Substitutions in a minibinder against bacterial 1-deoxy-D-xylulose-5-phosphate synthase

Target sequence: MRRAFTEALSEAAERDERVIFLTGDLGYGVFDDFIARFGPRYINVGVAEAQLVNTAAGLAREGFRPIVYSIASFMTGRPFEQIRFSVGYPRLPVVIVGAGGGFCYGKSGVSHHAADDFALMGLIPGMTVVAPGDPGEIRALLPQMLQLPGPSYVRIGKFGEPAYDAEAPVLLGRARMLRDGGRLAVLTLGEMAPAALDALSELARDGITPVLCHFHTLTPLDTEALEVLAAKADTWIVVEEAAPRGALFSAVRDWLHATGSRIRLQRLGPGSDLVLGNPDREELRHAVGFDTPAIIRACRAEWPSGRSPS

Starting binder sequence, 64 residues: MSRILRILIRVLKSNGYSDEELKKHSDYIEKLARAIDYAAKLGDGQNVKDYIQIFVKLFKSYVS

Folding the sequences together gives this model.
């Protein structure tokens, strides 16, 4: 995903002289190769994330389109006050990029885990919150985010590319039906889409065919997609690499409650506890229980017995 | 604002930019000075030197 992000950023900067890419102190040498590929529109300013956010606010006020980038846990946590006050309150068009959200940096330990980035950014009124599932989605969404009149946050990761329908447009704020089906719905946030696609491919061999709805945009929530899912399935499984509060599961639950729905809702994702030690991302997903096998097991358990409705 | 503009110009000259180079980019430099002023006000006027150094780096990138 990072290569696709840098390519999309370079293309955006070529088309728009207002685009400025800014990073904080990312550590010695860690991202030098990645950053060098961006070209002359990149600056490592070597300051704390709070000063980086205030700089971006000043640039945005003067008509620039600043993009600020750091490790997701640092970018959302350290400068939260500045993001809320300097960017969110005045509704400035700053794009905030969190690299390696969720457990993407699992081996680096709890200091780099960013399961709560969506919750933190989602608390800020007017913030658009974006979670691309593959490189194709970040390529399509970044130009759209740069056209927003207000602030936005995007989580980017390191995963490979799933086999999406590449011909259908990726539209900010619109969920994607990646697999047609019914009786059961699987709802994915961001980088969980490939794992769910793999799970559904295996389940299809057993005649188990849930509908798969993928959300690359958490805020605003695509409630029209939720209405479509309600007509297709009465049991929904949300799959997310995010804290149990303030992400897709929370948003869907709040919508179901507000509409008086009787849909049964299940979640696969991290719990409230810290994951200690230094397991990698796939080990973490397995241990916590939101990997591909866990999705398969949850779908099999929830699949209605007897013949499918017509 | 004119104070921050004068400081920014002085720092750019100390980084080797001529009066002619600075005149060529005067509109851009004035935008940077206004952005520094706003950023510094968000920080209660603290760390003005740090913001100026950030915007010097932005200017260097812009003209390269």
């Amino acid at each position: 995903m990072r290569r696709a992000f840098t390519e999309a950023l370079s293309e955006a900067a070529e088309r728009d002289e207002r685009v400025i890419f800014l990073t904080g102190d990312l550590g010695y040498g860690v991202f030098d190769d990645f950053i060098a590929r961006f070209g002359p529109r990149y600056i490592n300013v070597g300051v704390a994330e709070a000063q980086l956010v205030n700089t971006a606010a000043g640039l945005a006020r003067e008509g620039f389109r600043p993009i600020v980038y750091s490790i997701a846990s640092f970018m959302t946590g350290r400068p939260f006050e500045q993001i809320r006050f300097s960017v969110g309150y005045p509704r400035l068009p700053v794009v905030i990029v969190g690299a390696g959200g969720g457990f993407c940096y699992g081996k680096s330990g709890v200091s780099h885990h960013a399961a709560d980035d969506f919750a933190l950014m989602g608390l800020i009124p007017g913030m658009t919150v974006v979670a691309p599932g593959d490189p194709g989605e970040i390529r399509a969404l970044l130009p759209q985010m740069l056209q927003l009149p207000g602030p936005s946050y995007v989580r980017i990761g390191k995963f490979g590319e799933p086999a999406y329908d590449a011909e259908a447009p990726v539209l900010l704020g619109r969920a994607r039906m990646l697999r047609d089906g019914g009786r059961l719905a699987v709802l994915t946030l961001g980088e969980m889409a490939p794992a769910a696609l793999d799970a559904l491919s295996e389940l299809a061999r057993d005649g188990i065919t849930p509908v798969l709805c993928h959300f690359h945009t958490l805020t605003p929530l695509d409630t029209e997609a939720l209405e479509v899912l309600a007509a297709k399935a009465d049991t929904w499984i949300v799959v997310e690499e995010a804290a149990p509060r303030g992400a897709l599961f929370s948003a869907v639950r709040d919508w179901l409650h507000a509409t008086g729905s009787r849909i049964r809702l299940q979640r696969l994702g991290p719990g409230s506890d810290l994951v200690l030690g230094n397991p990698d991302r796939e080990e973490l997903r397995h241990a916590v229980g939101f990997d591909t096998p866990a999705i398969i097991r949850a779908c099999r358990a929830e699949w209605p017995s007897g013949r499918s409705p017509s | 604002m004119s104070r921050i503009l004068r400081i920014l110009i002085r720092v750019l000259k100390s980084n080797g930019y001529s009066d002619e180079e600075l005149k060529k980019h005067s509109d851009y430099i004035e935008k940077l000075a206004r952005a520094i002023d706003y950023a510094a006000k968000l920080g209660d006027g603290q760390n003005v030197k740090d913001y100026i150094q950030i915007f010097v780096k932005l200017f260097k990138s812009y003209v390269s």

The site on the synthase centred on a helix running through Gln51, Asn54, Gly58 and Glu62, flanked by Phe64, Ser86 and a loop containing Pro40 to Val45. The binder met it with its second and third helices. All structures and binding effects described here were computed, not measured. Each variant was compared with the reference, the best design up to that point.

The first variant changed binder Asp44 to Ser, in a loop position with no lasting target contact. On introducing it, what we saw was steady predicted binding, and the reference was kept. Serine made no contact either, which probably explains the indifference.

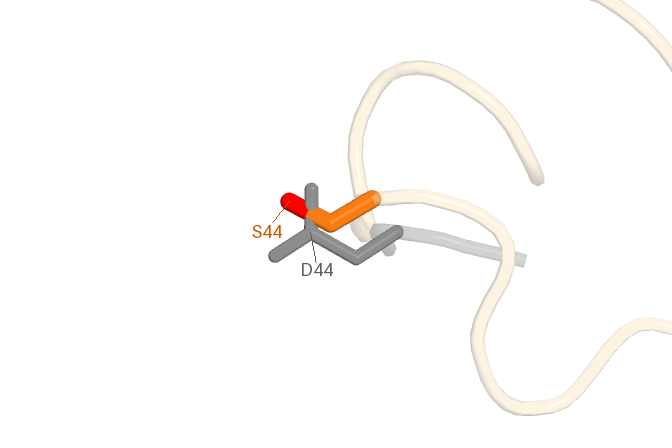
Binder Asp44 to Ser, with the old side chain gray and the new one orange; target residues, blue in close-ups, are too distant to appear here. Each close-up shows one of several predicted models, with close polar atoms joined by dashes; a bond that most other predictions lack is treated as absent in the text.

The next variant combined Leu32 to Met, Gly43 to Ala and Phe55 to Trp. Leu32 had no steady contact, Gly43 grazed the target's Asn54, and Phe55 lay against its Thr55 and Leu59. In this binder, the combination reduced predicted binding and was dropped. The new residues kept the same contacts, but binder Tyr38 lost the target's Gly58. The larger tryptophan may have nudged the helices outward, though it was not tested alone.

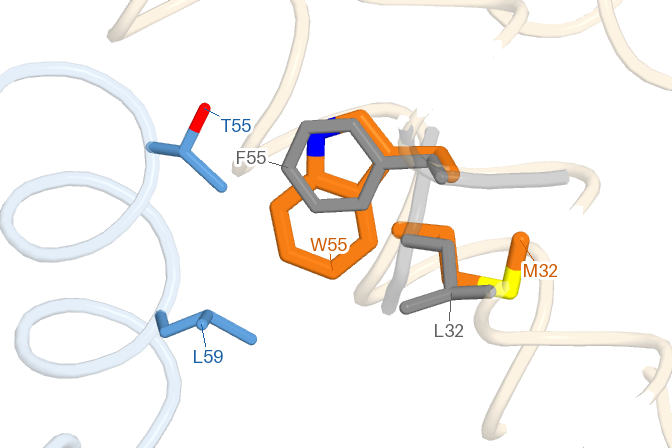
Binder Phe55 to Trp and Leu32 to Met, with target Thr55 and Leu59.

Binder Lys57, on the third helix, only brushed the target's Asn44. With Lys57 to Asp, the modelled complex seemed more loosely bound, so lysine stayed. Aspartate had no steady contact, although binder Ala39 gained one with target Asn54. The contacts explained little; aspartate's shorter reach, opposite charge or poor fit to helices could have mattered.

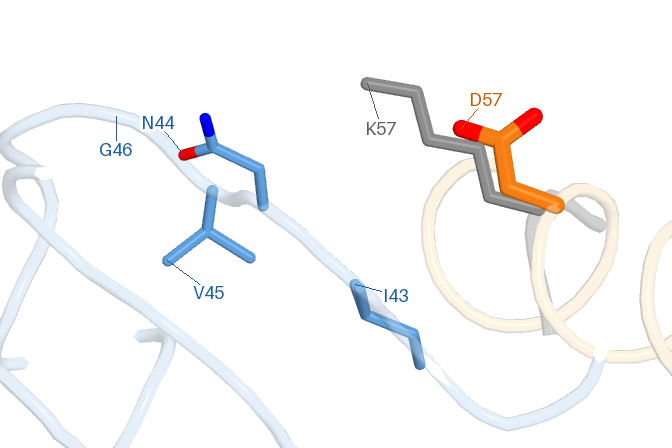
Binder Lys57 to Asp, with target Ile43, Asn44, Val45 and Gly46.

Leu42 to Met was then paired with Ile54 to Leu. Binder Leu42 had rested on the target's Asn54 and Ser86, and Ile54 on its Val45. Predicted binding after these substitutions was unchanged, tentatively, and the reference stood. Leu54 kept Val45, while Met42 kept only Ser86. Binder Tyr38 gained a hydrogen bond to the target's Ser86 backbone and contact with its Leu92, and binder Ala39 met target Asn54. Gains and costs may have cancelled.

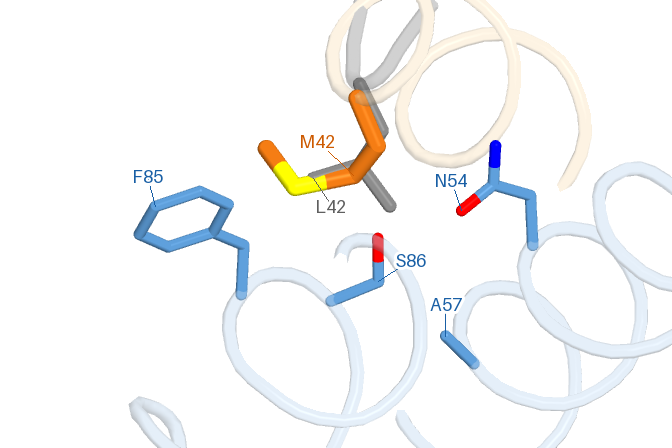
Binder Leu42 to Met, with target Asn54, Ala57, Phe85 and Ser86.

Ile54 to Leu was also tried alone, replacing the binder side chain that sat on target Val45. From what the model said, it likely diminished binding, and it was not kept. Leucine touched both Ile43 and Val45 of the target, but binder Tyr51 no longer lay against target Asn54. Leucine branches farther from the backbone than isoleucine, which may have disturbed neighbouring packing. This suggested that Met42 had offset a cost in the preceding pair.

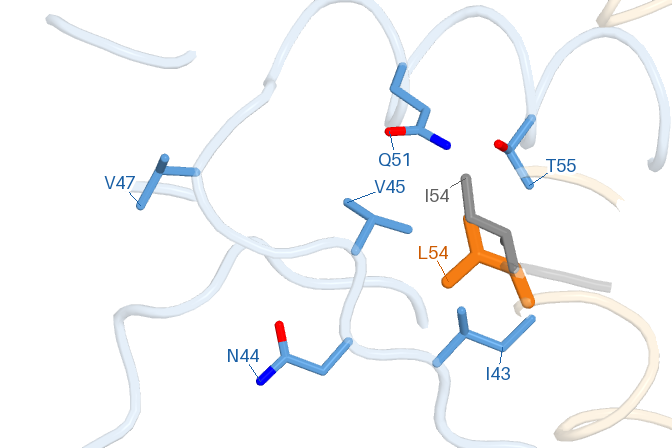
Binder Ile54 to Leu, with target residues including Ile43, Val45 and Gln51.

Tyr38 to Met came with Ala39 to Ser, both on the second helix. Tyr38 had covered the target's Ala57, Gly58 and Arg61, while Ala39 grazed its Asn54 and Thr55. When the pair was introduced, what we saw was looser predicted binding, and it was set aside. Ser39 hydrogen-bonded to the target's Asn54 backbone, but Met38 lost Ala57. A flat ring may cover these small helix residues better than a flexible chain, although either substitution could have been responsible.

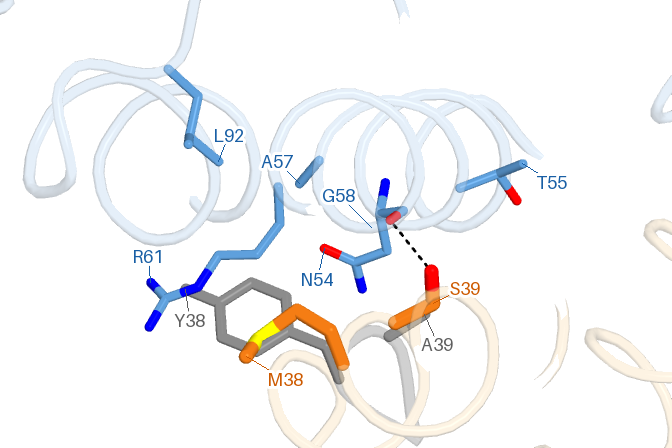
Binder Tyr38 to Met and Ala39 to Ser, with target residues including Asn54, Ala57, Gly58 and Arg61.

Leu42 to Met was next combined with Gly45 to Asp and Gln46 to Met. Leu42 had touched the target's Asn54 and Ser86; the two loop residues had no steady partner. In this binder, the three together boosted predicted binding, and the variant became the reference. Met42 lay on target Ser86, and the loop positions stayed clear of the target. Binder Tyr38 again reached the target's Ser86 backbone and Leu92, and binder Ala39 its Asn54. Seeing these changes in both Met42 variants suggested that flexible methionine let the helix settle, but the loop substitutions may also have contributed.

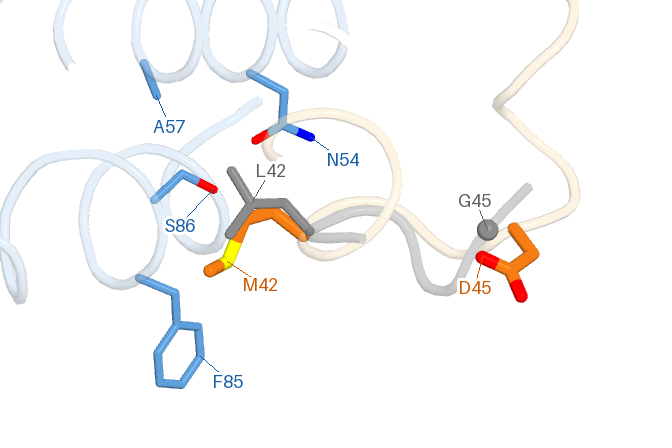
Binder Leu42 to Met and Gly45 to Asp, with target Asn54, Ala57, Phe85 and Ser86.

In the new reference, binder Ile54 still rested on target Val45. With Ile54 to Leu, the modelled complex seemed more loosely bound, so isoleucine was retained. Leucine kept Val45 and added target Gln51. The extra contact did not account for the result, and side-chain shape remained a plausible cause.

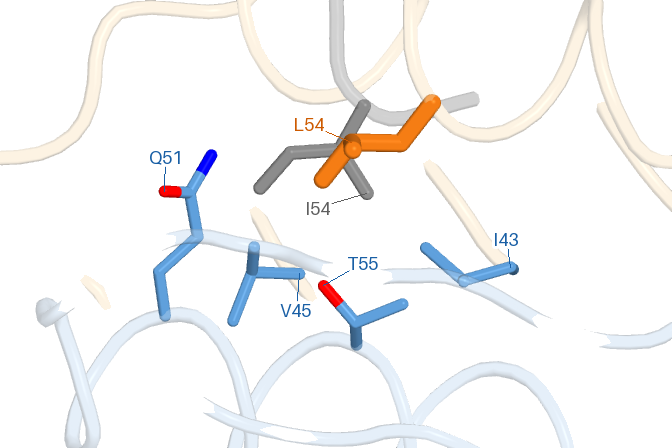
Binder Ile54 to Leu, with target Ile43, Val45, Gln51 and Thr55.

Another variant carried Glu30 to Lys, Asp44 to Ser and Lys57 to Asp. Of these, only Lys57 had touched the target, lightly, at Asn44. Predicted binding after the substitutions was reduced, tentatively, and none was kept. Lys30 and Ser44 stayed out of contact, and Asp57 grazed target Pro40. Binder Lys31, Leu32 and Asp50 gained interactions, but Tyr51 lost both its packing and its hydrogen bond with target Asn54. Asp57 was a reasonable suspect, given its earlier result alone.

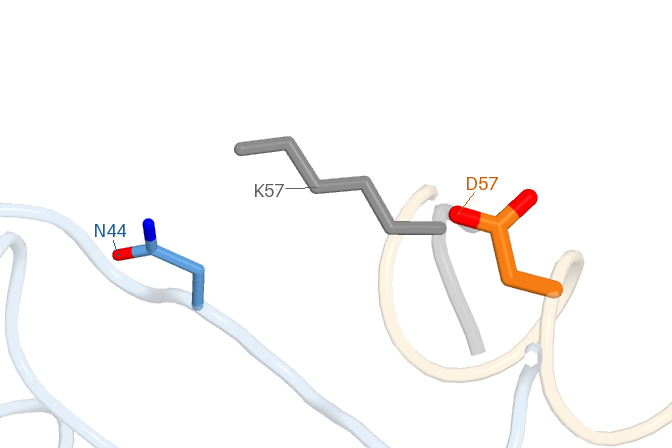
Binder Lys57 to Asp, with target Asn44.

Ile54 to Leu and Lys57 to Asp were then made together, at binder positions that had touched target Val45 and grazed target Asn44, respectively. From what the model said, the pair likely diminished binding by a large margin, and it was discarded. Leu54 met the target's Ile43 and Val45, and Asp57 its Pro40, but the hydrogen bond from binder Tyr51 to target Asn54 disappeared. Two individually unfavourable changes, one helical turn apart, may have compounded.

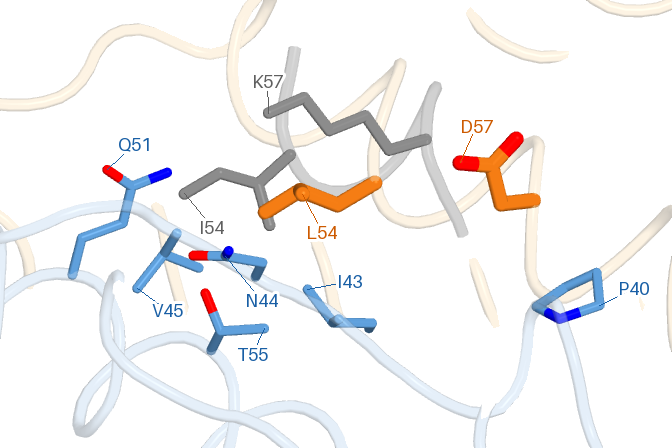
Binder Ile54 to Leu and Lys57 to Asp, with target residues including Pro40, Ile43, Asn44 and Val45.

Binder Tyr62, near the end of the third helix, made only glancing contact with target Pro40. When Tyr62 to Arg was introduced, what we saw was tighter predicted binding, and this became the reference. Arginine settled against Pro40, binder Leu58 reached target Ile20, and binder Ser61 hydrogen-bonded to the target's Gly39 backbone. A flexible side chain probably let this helix end sit closer. Its positive charge may also have suited the nearby target Glu17, though no salt bridge appeared in this variant.

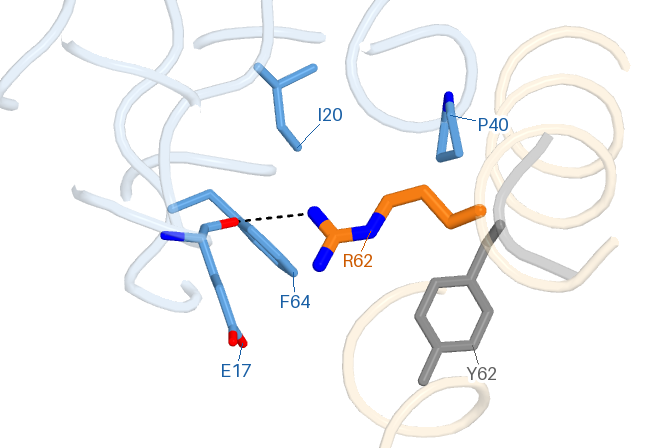
Binder Tyr62 to Arg, with target Glu17, Ile20, Pro40 and Phe64.

Tyr38 to His was paired with Ser61 to Ile. Tyr38 had spanned the target's Ala57, Gly58, Arg61 and Leu92 and bonded to its Ser86 backbone; Ser61 had touched its Pro40 and bonded to its Gly39 backbone. In this binder, the pair reduced predicted binding and was not adopted. His38 shifted to target Arg61 and Glu62, hydrogen-bonding to the latter, and Ile61 lay on target Pro40 and Ile43. Both original backbone bonds were gone. Despite gains elsewhere, binder Ala35, Ala39 and Met42 lost target Gly58, Asn54 and Phe85, respectively, suggesting that the second helix had moved.

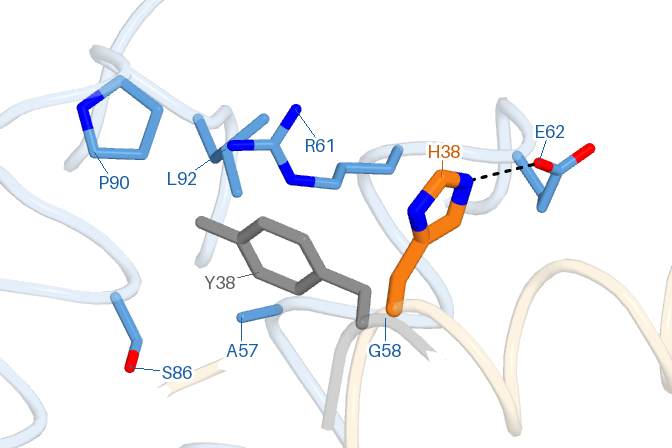
Binder Tyr38 to His, with target residues including Arg61, Glu62, Ser86 and Leu92.

Arg34 to Glu came with Tyr38 to Phe. Binder Arg34 had formed a salt bridge with target Glu62, and the Tyr38 hydroxyl had reached the target's Ser86 backbone. With both substitutions, the modelled complex seemed far more loosely bound, and the reference was kept. Phe38 preserved the ring's packing but lacked the hydrogen bond, while Glu34 placed a negative charge beside target Glu62. Repulsion likely mattered, but could not be separated from the missing hydroxyl.

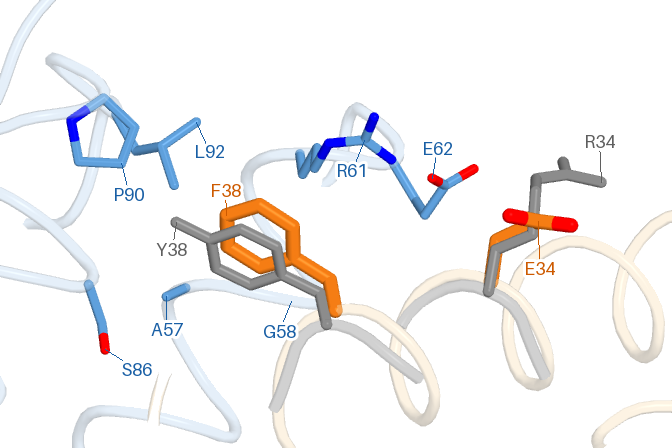
Binder Tyr38 to Phe and Arg34 to Glu, with target residues including Arg61, Glu62 and Ser86.

Binder Leu32 by now just brushed target Leu59. Predicted binding after Leu32 to Ile was reduced, tentatively, so leucine stayed. Isoleucine made no steady contact. Branching close to the backbone, it may have lacked the reach for this hydrophobic patch.

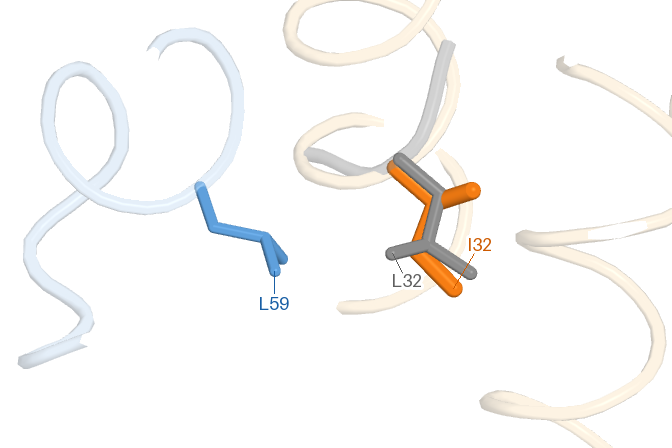
Binder Leu32 to Ile, with target Leu59.

Ile4 to Thr was combined with Ile54 to Leu and Lys57 to Asp. Ile4, on the first helix, had no steady target contact; Ile54 touched target Val45 and Lys57 grazed target Asn44. From what the model said, the set likely diminished binding sharply, and it was dropped. Thr4 stayed out of contact, Leu54 added target Ile43, and Asp57 brushed target Pro40. Binder Arg62 gained a salt bridge to target Glu17 and binder Leu32 met target Phe64, but binder Tyr51 and Ser61 lost their hydrogen bonds to target Asn54 and Gly39. The resemblance to the earlier Leu54 and Asp57 pair suggested a shared cause.

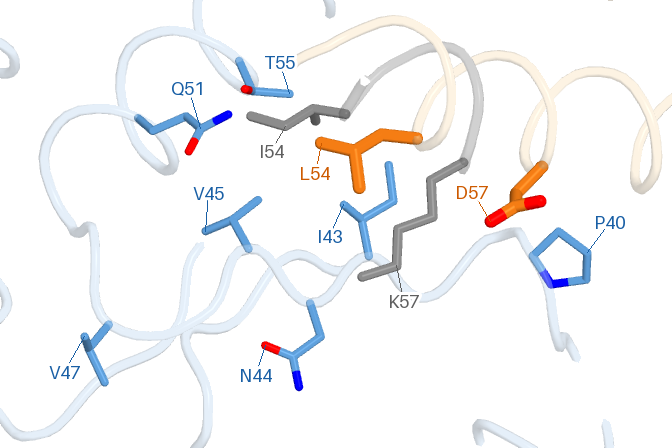
Binder Ile54 to Leu and Lys57 to Asp, with target residues including Pro40, Ile43, Asn44 and Val45.

Arg34 to Thr and Ala39 to Asp replaced the binder's salt-bridge partner for target Glu62 and a small residue resting on target Asn54. When they were introduced, what we saw was much looser predicted binding, and neither was kept. The variant could not be placed reliably on the target, so its contacts were unknown. Losing the charge pair and forcing a carboxylate into a close-packed spot were both plausible causes.

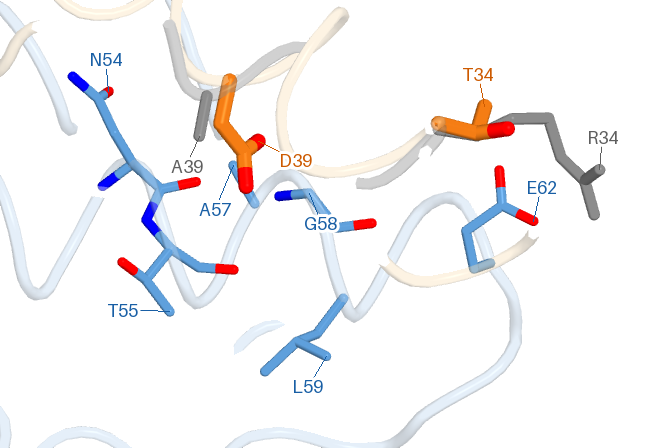
Binder Ala39 to Asp and Arg34 to Thr, laid onto the reference's pose, with target residues including Asn54 and Glu62.

Leu32 to Phe was paired with Lys49 to Glu. Leu32 had grazed target Leu59, and Lys49 had no steady contact. In this binder, the pair boosted predicted binding and became the reference. Phe32 lay against the target's Leu59 and Phe64, while Glu49 stayed clear. Binder Ile54 added target Val47, and binder Ser61 lost its bond to target Gly39. The larger ring probably filled the hydrophobic patch better, although a contribution from Glu49 could not be excluded.

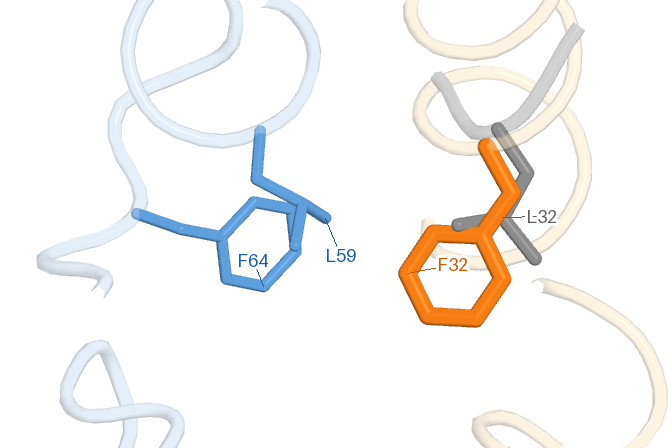
Binder Leu32 to Phe, with target Leu59 and Phe64.

That variant was the best overall, with a confidently modelled interface and far better predicted binding than the start. It carried Leu32 to Phe, Leu42 to Met, Gly45 to Asp, Gln46 to Met, Lys49 to Glu and Tyr62 to Arg.

Final binder sequence: MSRILRILIRVLKSNGYSDEELKKHSDYIEKFARAIDYAAKMGDDMNVEDYIQIFVKLFKSRVS

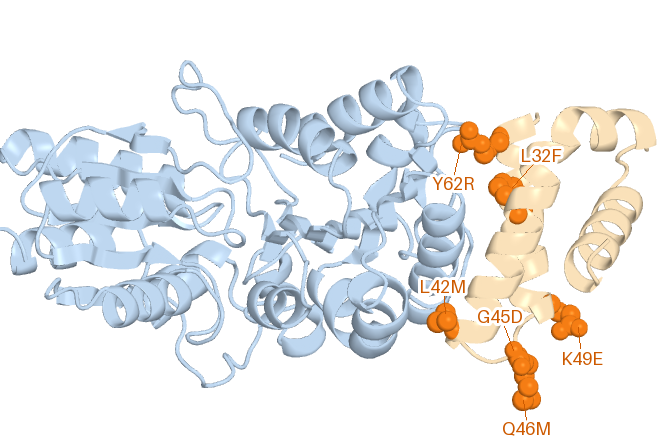
The final complex, with the target pale blue, the binder pale orange and the side chains that differ from the start as orange spheres.

On the binder's second helix, the predictions favoured Phe32 against the target's Leu59 and Phe64, positively charged Arg34 facing its Glu62, and Tyr38 covering its Ala57, Gly58 and Arg61 while bonding to its Ser86 backbone. They also favoured small Ala39 beside the target's Asn54 and flexible Met42 near its Phe85 and Ser86. Most of these preferences came from combined substitutions and were correspondingly less certain.

On the third helix, the favoured design had Tyr51 hydrogen-bonded to target Asn54, Ile54 on target Val45 and Val47, and Phe55 and Leu58 covering target Leu59. Lys57, Ser61 and Arg62 ended up bonding to the target's backbone at Asn44, Pro40 and Glu17, respectively. The predictions argued against binder Ile32, Leu54 and Asp57, each tested alone, and less directly against acidic residues at binder positions 34 and 39 or replacing Tyr38. New contacts alone did not ensure better predicted binding, particularly when the target's Asn54 lost its hold on binder Tyr51.